# Designing a minibinder for a Rhodococcus carrier domain-containing protein

Target sequence: MNANEIIKEVLTQKFEVDGADITDEATFETMDLDSLSQVEFGTALRKRLGIDLTDAELQEVETLSDVYALVEQKLPVR

Starting binder: MSERERRRRRRELMRKIRRLWRFVDRLIRDNPEKREQLIMAFLEILDEVEEGRLNAREVVERLGEILRELGVDEEVAREIMEEAERRLLR

Modelled complex:
């Protein structure tokens, strides 16, 4: 399962985001994720992906596509 | 009670706590220092609920203590506690 699939799984399973709302243009606001849920999301991604993703970095992205790019930057070099 | 059923109950309580945070956030967003402290408190509460260390009544009690310790305005704290009781205990 690739990183983007894991990110989508966290959104649907932990935060119950409707799959129809999970688009590349989605934002935390359009997915109805408040500031508390955003911190929880970052923690979940750090645990599932083993990456050094900070809350500050996550606060500076706007769209889910930006989240995908940020996570890709953090993944271990292969 | 089964392990699966206990886990489901904890997830349900956690969801209610996240919804309660949305109400709290609207009341305190103009006070960034207290907002940050409450975010950290809610994260700790969620962790303890997930680990099975807090039930709904204990969450409400813990929240009341936190609001008092942080010096949240009495009117705002009363509104928060009324909503917490409504969402978590009913």

All structures and binding outcomes here come from computation rather than measurement.

## Helix 1 and the facing side of helix 2

Problem: The template, meaning the best binder so far, is initially the starting design. Its Arg22 forms salt bridges with target Asp32 and Asp34, and its Leu46 rests on target Leu36. Is the mutant with Arg22 to Ala and Leu46 to His worse at binding?

Solution: Yes, it is predicted to be worse. No reliable pose emerges. Alanine cannot pair with the acids, and histidine is more polar than leucine, so either could be responsible.

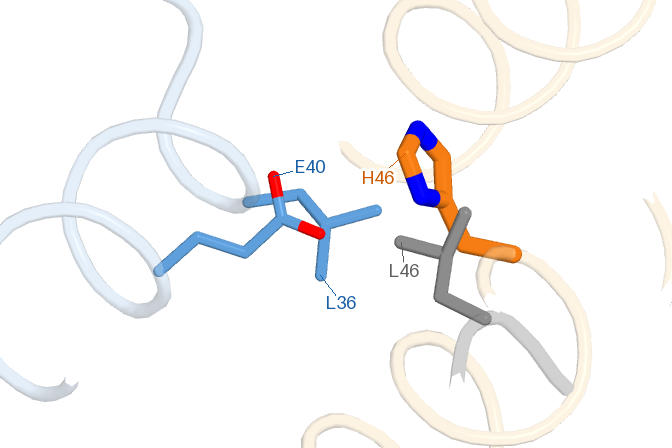
Leu46 to His near target Leu36 and Glu40, with the old side chain gray, the new one orange and target residues blue. The close-ups each come from a single predicted structure, whose polar contacts are dashed; the discussion ignores those that don't recur across predictions.

Problem: Binder Arg15 grazes target Glu16, and Arg18 pairs with target Glu40. Describe how the mutant with Arg15 to Glu and Arg18 to Asn binds.

Solution: It is predicted to bind more weakly than the template. Its placement is uncertain, but removing two positive charges opposite acids is a plausible cause.

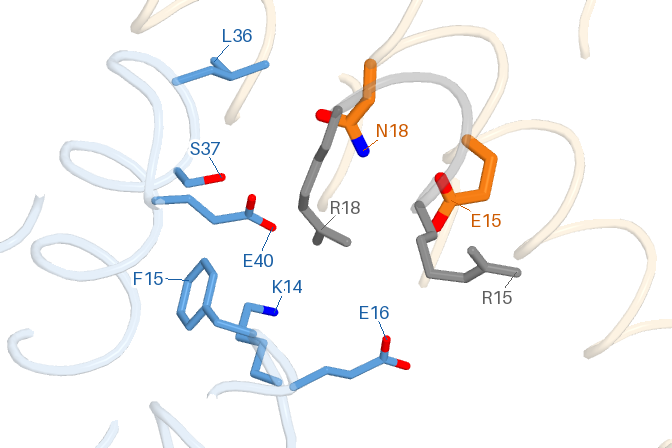
Arg15 to Glu and Arg18 to Asn near target Lys14, Glu16 and Glu40.

## Helix 2 around target Ser35 and Leu36

Problem: Binder Arg35 hydrogen-bonds to target Ser35, and Phe42 lies against target Leu36. Do Arg35 to Gln and Phe42 to Ser strengthen, weaken or preserve binding?

Solution: They weaken it, by this estimate. No dependable pose results. Small, polar serine probably covers the target's leucine poorly.

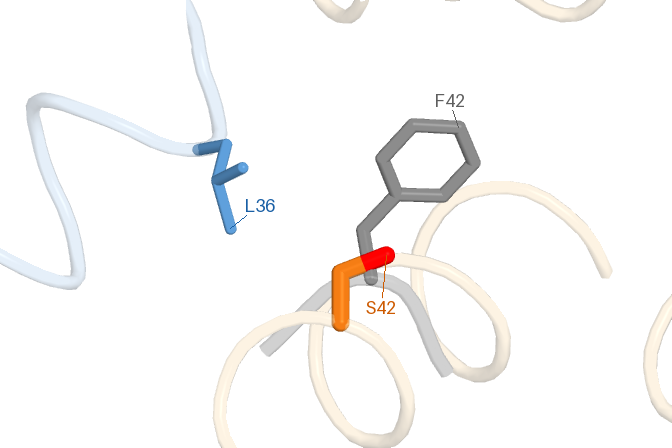
Phe42 to Ser beside target Leu36.

Problem: Arg35 to Gln now accompanies Leu46 to Ser, replacing the template's hydrogen bond to target Ser35 and one contact with target Leu36. In what direction, if any, does binding move?

Solution: In the prediction, it stays roughly put. Gln35 makes no lasting contact, but Ser46 hydrogen-bonds to target Glu40, and binder Ile39 settles against target Ser35 and Leu36. Since Gln35 is tolerated here, Ser42 is the likelier cause of the previous loss.

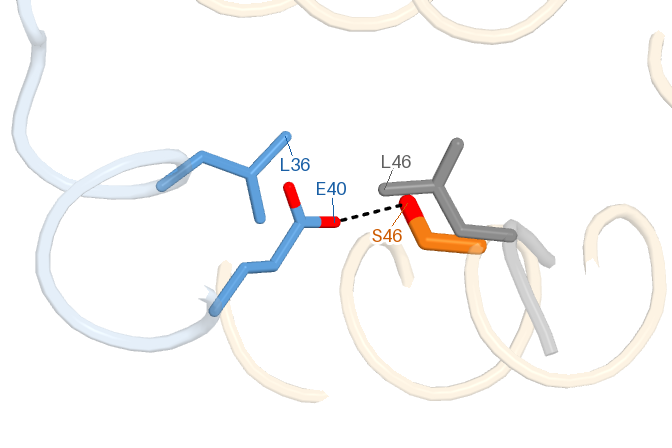
Leu46 to Ser near target Leu36 and Glu40.

Problem: Binder Trp21 covers target Asp34 and Leu36, while Ile39 brushes target Ser35, Leu36 and Val39. Is binding better with Trp21 to Tyr and Ile39 to Leu?

Solution: No, it is modelled as about the same. Tyr21 keeps only Leu36, Leu39 presses on Ser35 and Leu36, and binder Arg35 loses its hydrogen bond. Gains and losses may cancel.

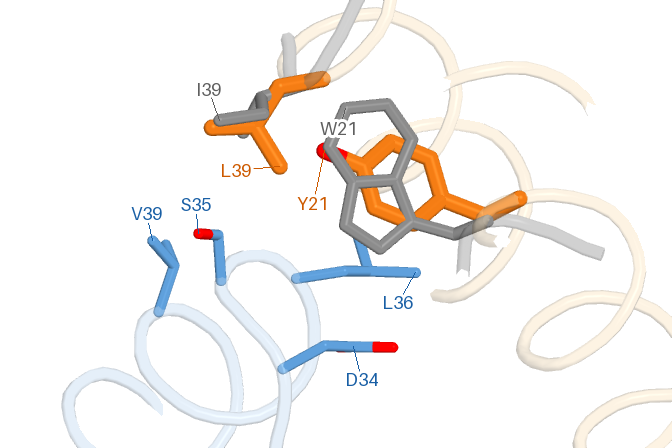
Trp21 to Tyr and Ile39 to Leu near target Asp34, Ser35, Leu36 and Val39.

Problem: Binder Ile39 lightly meets target Ser35, Leu36 and Val39, and Phe42 sits on Leu36. Would you expect Ile39 to Gln and Phe42 to Trp to destabilise the complex?

Solution: No, predicted stability stays about the same. Both replacements keep the old contacts, suggesting that another large hydrophobic ring can serve at position 42.

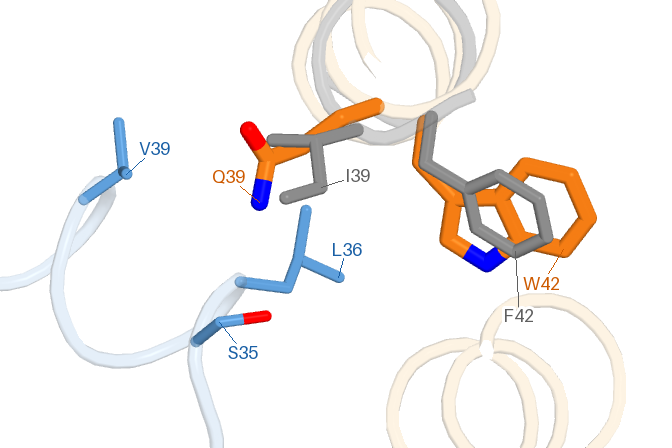
Ile39 to Gln and Phe42 to Trp near target Ser35, Leu36 and Val39.

## The acidic loops and the region around target Ser35

Problem: Binder Arg15 skims target Glu16, and Arg22 bridges to target Asp32 and Asp34. Is the mutant with Arg15 to Phe and Arg22 to Tyr a worse binder?

Solution: Yes, the prediction is worse. It has no trustworthy pose. Neutral rings offer bulk but cannot form salt bridges, which these acidic loops probably favor.

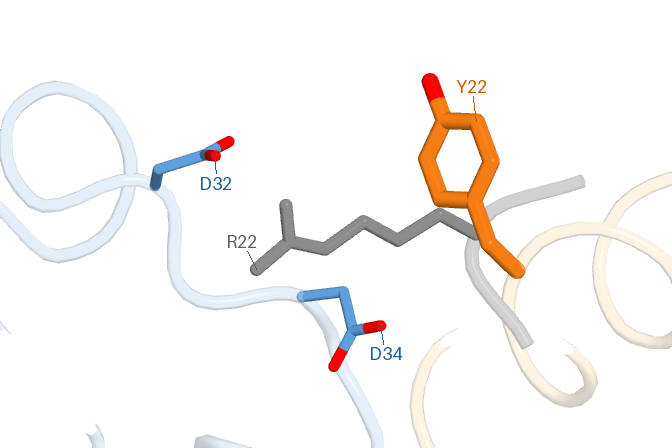
Arg22 to Tyr beside target Asp32 and Asp34.

Problem: Binder Arg35 bonds to target Ser35, and Phe42 contacts target Leu36. Describe binding with Arg35 to Glu and Phe42 to Tyr.

Solution: It is expected to be weaker than the template's. The pose is unresolved. Tyrosine's hydroxyl may suit the hydrophobic contact poorly, but its effect cannot be separated from the charge reversal.

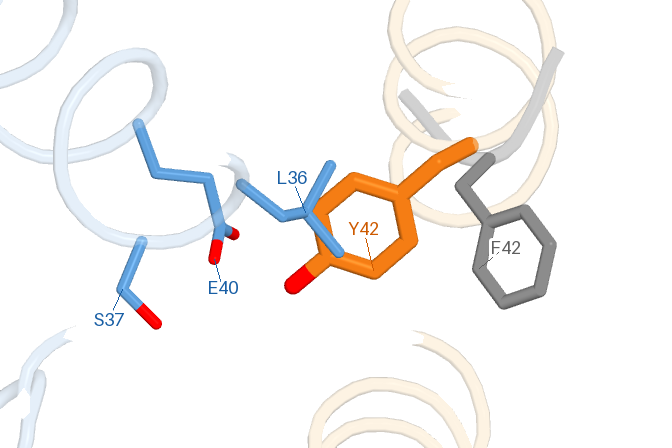
Phe42 to Tyr, overlaid on the earlier design's pose, near target Leu36, Ser37 and Glu40.

Problem: Binder Arg35 hydrogen-bonds to target Ser35, whereas Arg90 has no regular partner. Do Arg35 to Lys and Arg90 to Gln strengthen, weaken or preserve binding?

Solution: They strengthen it, by this estimate, and both enter the template. Lys35 only grazes Ser35, Gln90 makes no stable contact, and binder Ile39 now packs against target Val39. That packing may help, while the hydrogen bond appears dispensable.

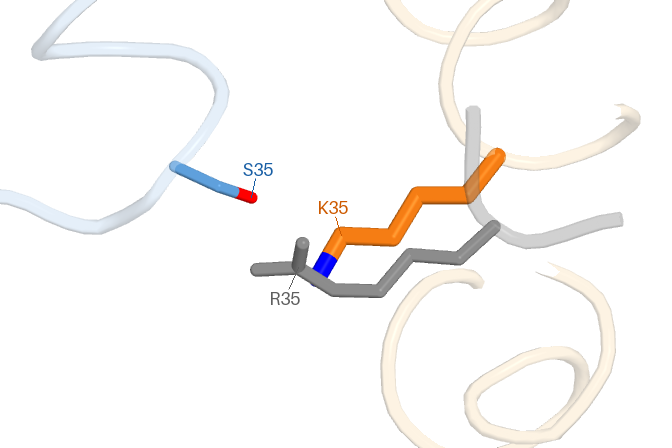
Arg35 to Lys beside target Ser35.

Problem: In this template, Arg15 forms a salt bridge with target Glu16, and Ile39 meets target Val39. Which way, if any, do Arg15 to Asn and Ile39 to Trp move binding?

Solution: Sharply downward, in the prediction. No convincing pose remains. Asparagine lacks the charge for the bridge, and tryptophan may crowd the interface.

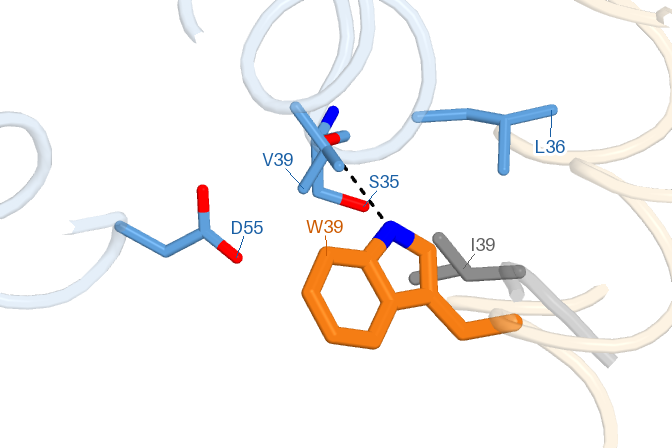
Ile39 to Trp near target Ser35, Leu36, Val39 and Asp55.

Problem: Binder Lys35 just reaches target Ser35, and Asp47 has no consistent contact. Is binding better with Lys35 to Glu and Asp47 to Glu?

Solution: Yes, it is computed to be better, and both mutations are kept. The mutated positions gain no contacts, but binder Asp25 now hydrogen-bonds to target Ser35, a possible indirect benefit. Glu35 is acceptable here, which points toward Tyr42 in the earlier loss, although the template differs.

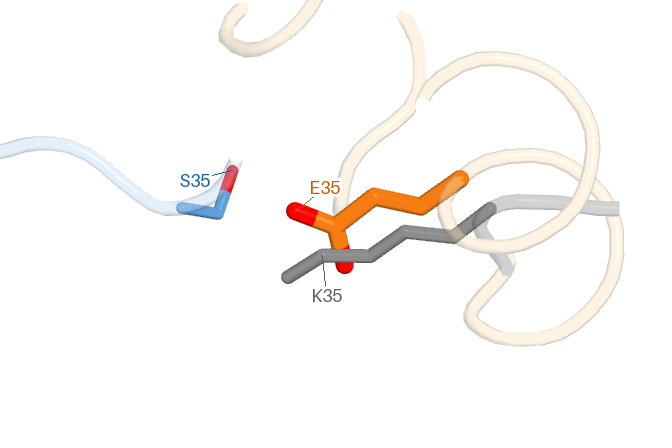
Lys35 to Glu beside target Ser35.

## Around target Glu40 and away from the interface

Problem: Binder Arg18 pairs with target Glu40, Glu35 brushes target Ser35, and Leu43 nestles against target Leu36, Val39 and Glu40. Would Arg18 to Asn, Glu35 to Asp and Leu43 to Ile destabilise the complex?

Solution: Yes, it is predicted to be greatly destabilised. Its arrangement is uncertain. Asn18 again gives up a salt bridge, and isoleucine's different branching may also disturb packing.

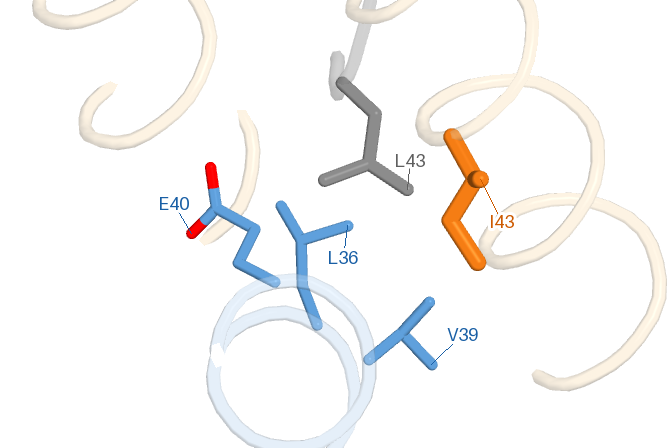
Leu43 to Ile near target Leu36, Val39 and Glu40.

Problem: Binder Arg11, Leu70 and Glu79, in helices 1, 3 and 4, make no steady target contact. Is the mutant with Arg11 to Gln, Leu70 to His and Glu79 to Arg worse at binding?

Solution: No, it is predicted to be better and becomes the template. The new residues also stay off the interface, while binder Leu46 regains its packing on target Leu36. Any benefit is presumably indirect.

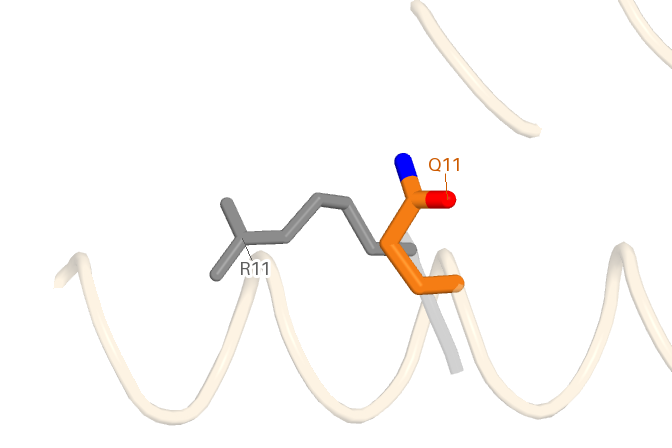
Arg11 to Gln, with no target residue close enough to draw.

Problem: Binder Arg18 bridges to target Glu40, close to the like charge of target Lys14, and Ile39 packs against target Ser35, Leu36 and Val39. Describe binding with Arg18 to His and Ile39 to Val.

Solution: It is modelled as far weaker. His18 touches Leu36 and hydrogen-bonds to Glu40 without a salt bridge, and the shortened position 39 loses target Val39. Binder Trp21 and Glu35 gain contacts, but Arg15 and Glu50 lose their bridges to target Glu16 and Lys14, and Asp25 its bond to target Ser35. Those losses probably dominate.

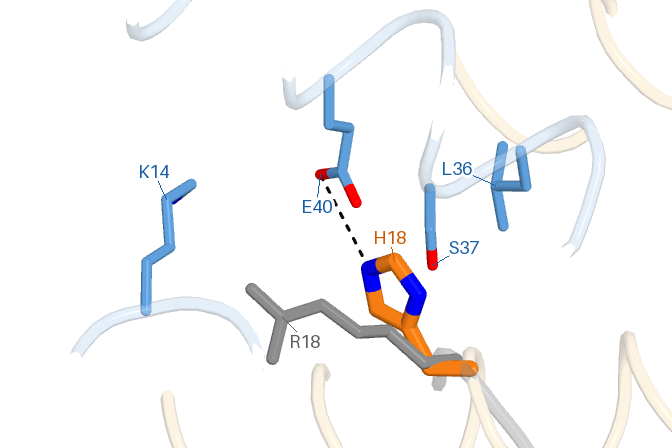
Arg18 to His near target Lys14, Leu36, Ser37 and Glu40.

## Helix 1 opposite target Asp34 and Ser35

Problem: Binder Asp25 hydrogen-bonds to target Ser35, while Met40 has no persistent contact. Do Asp25 to Glu and Met40 to Leu strengthen, weaken or preserve binding?

Solution: They weaken it greatly, by this estimate. Glu25 keeps the bond, and binder Glu35 adds another to the same serine. However, the longer acid at position 25 approaches target Asp34, where repulsion may contribute.

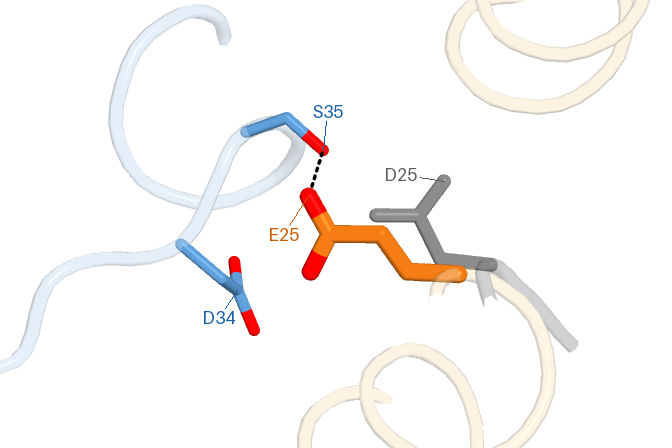
Asp25 to Glu near target Asp34 and Ser35.

Problem: Binder Arg4 and Arg26, both in helix 1, have no regular target partners. Which way, if any, do Arg4 to Gly and Arg26 to Pro move binding?

Solution: Upward, in the prediction, and both join the template. Neither replacement engages the target, and both usually destabilise helices. The contacts leave this gain unexplained.

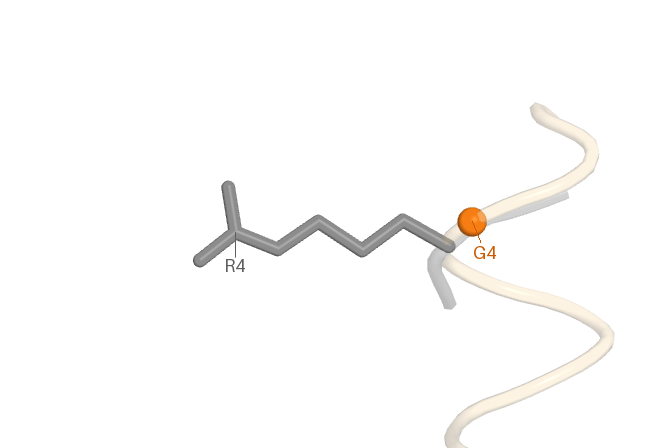
Arg4 to Gly, with no target residue near enough to show.

Problem: Binder Trp21 and Asp25 both hydrogen-bond to target Ser35, and Trp21 also covers target Leu36. Is binding better with Trp21 to Tyr and Asp25 to Glu?

Solution: No, it is predicted to be much worse. Tyr21 retains both contacts, but Glu25 only skims Ser35. Tyr21 was tolerated earlier and both Glu25 mutants suffer, suggesting that the shorter aspartate fits better.

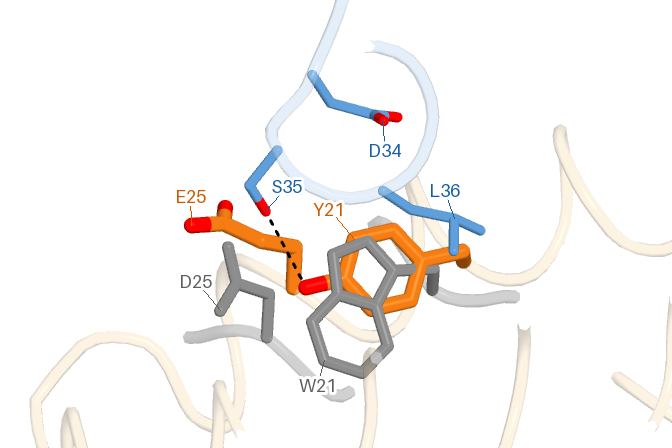
Trp21 to Tyr and Asp25 to Glu near target Asp34, Ser35 and Leu36.

## Salt bridges beside the hydrophobic patch

Problem: Binder Arg15 pairs with target Glu16, Arg22 with target Asp32 and Asp34, and Leu46 rests on target Leu36. Would Arg15 to Tyr, Arg22 to His and Leu46 to Lys destabilise the complex?

Solution: Yes, severe destabilisation is predicted. No credible pose appears. Two positive charges leave the acidic loops while one arrives beside a leucine, and each change could hurt.

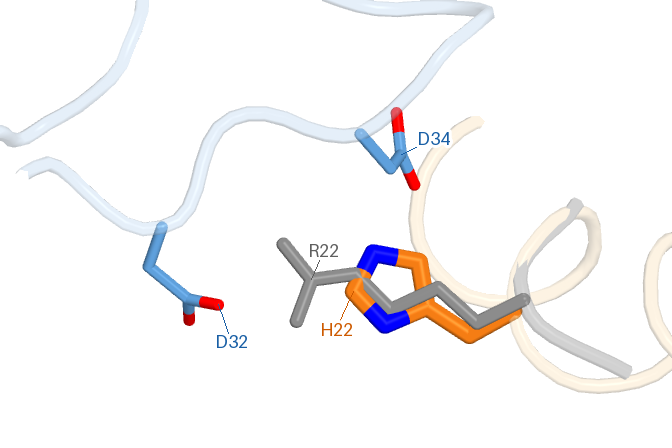
Arg22 to His beside target Asp32 and Asp34.

Problem: Binder Ile39 lies against target Ser35, Leu36 and Val39, and Glu50 bridges to target Lys14. Is the mutant with Ile39 to His and Glu50 to Ile a worse binder?

Solution: Yes, far worse by prediction. It cannot be placed reliably. Isoleucine cannot pair with lysine, and histidine's rigid ring may fit poorly.

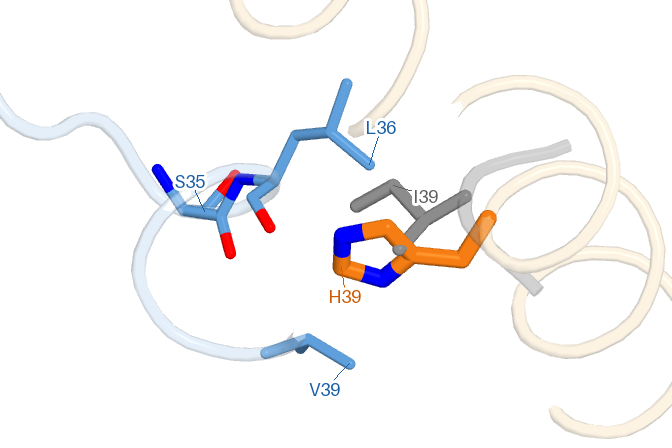
Ile39 to His near target Ser35, Leu36 and Val39.

## What the target wants

The best design is the template completed by Arg4 to Gly and Arg26 to Pro. It also carries Gln11, Glu35, Glu47, His70, Arg79 and Gln90, and is predicted to bind far better than the start, with a confidently modelled interface.

Final binder: MSEGERRRRRQELMRKIRRLWRFVDPLIRDNPEKEEQLIMAFLEILEEVEEGRLNAREVVERLGEILREHGVDEEVARRIMEEAERRLLQ

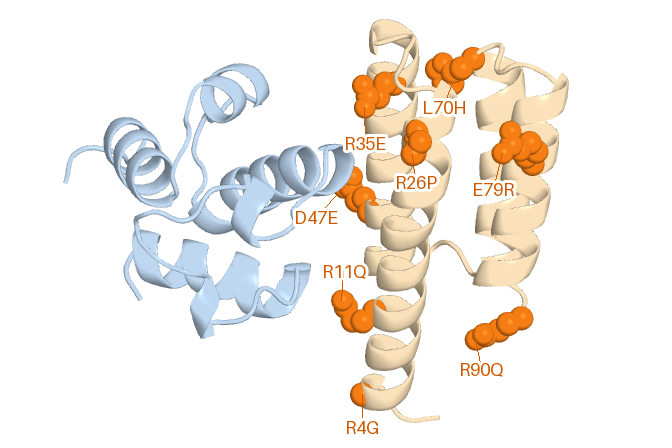
The final complex, with the target pale blue, the binder pale orange and side chains that differ from the start as orange spheres.

The predictions favor hydrophobic cover for target Leu36 from binder Trp21, Ile39, Phe42, Leu43 and Leu46, with Ile39 and Leu43 also reaching target Val39. Early templates tolerate Tyr21, Leu39, Gln39, Trp42 and Ser46. Binder Trp21 and the short acid Asp25 hydrogen-bond to target Ser35.

Around this patch, they favor complementary charges: binder Arg15 with target Glu16, Arg18 with target Glu40, and Arg22 with target Asp32 and Asp34, plus a hydrogen bond to the Asp32 backbone. Binder Glu47 and Glu50 pair with target Lys47 and Lys14, respectively.

They disfavor mutants that replace binder Arg15, Arg18, Arg22 or Glu50, lengthen Asp25, put Ser or Tyr at 42, or put Trp, His or Val at 39. Every mutation comes with others, so these individual preferences remain inferences.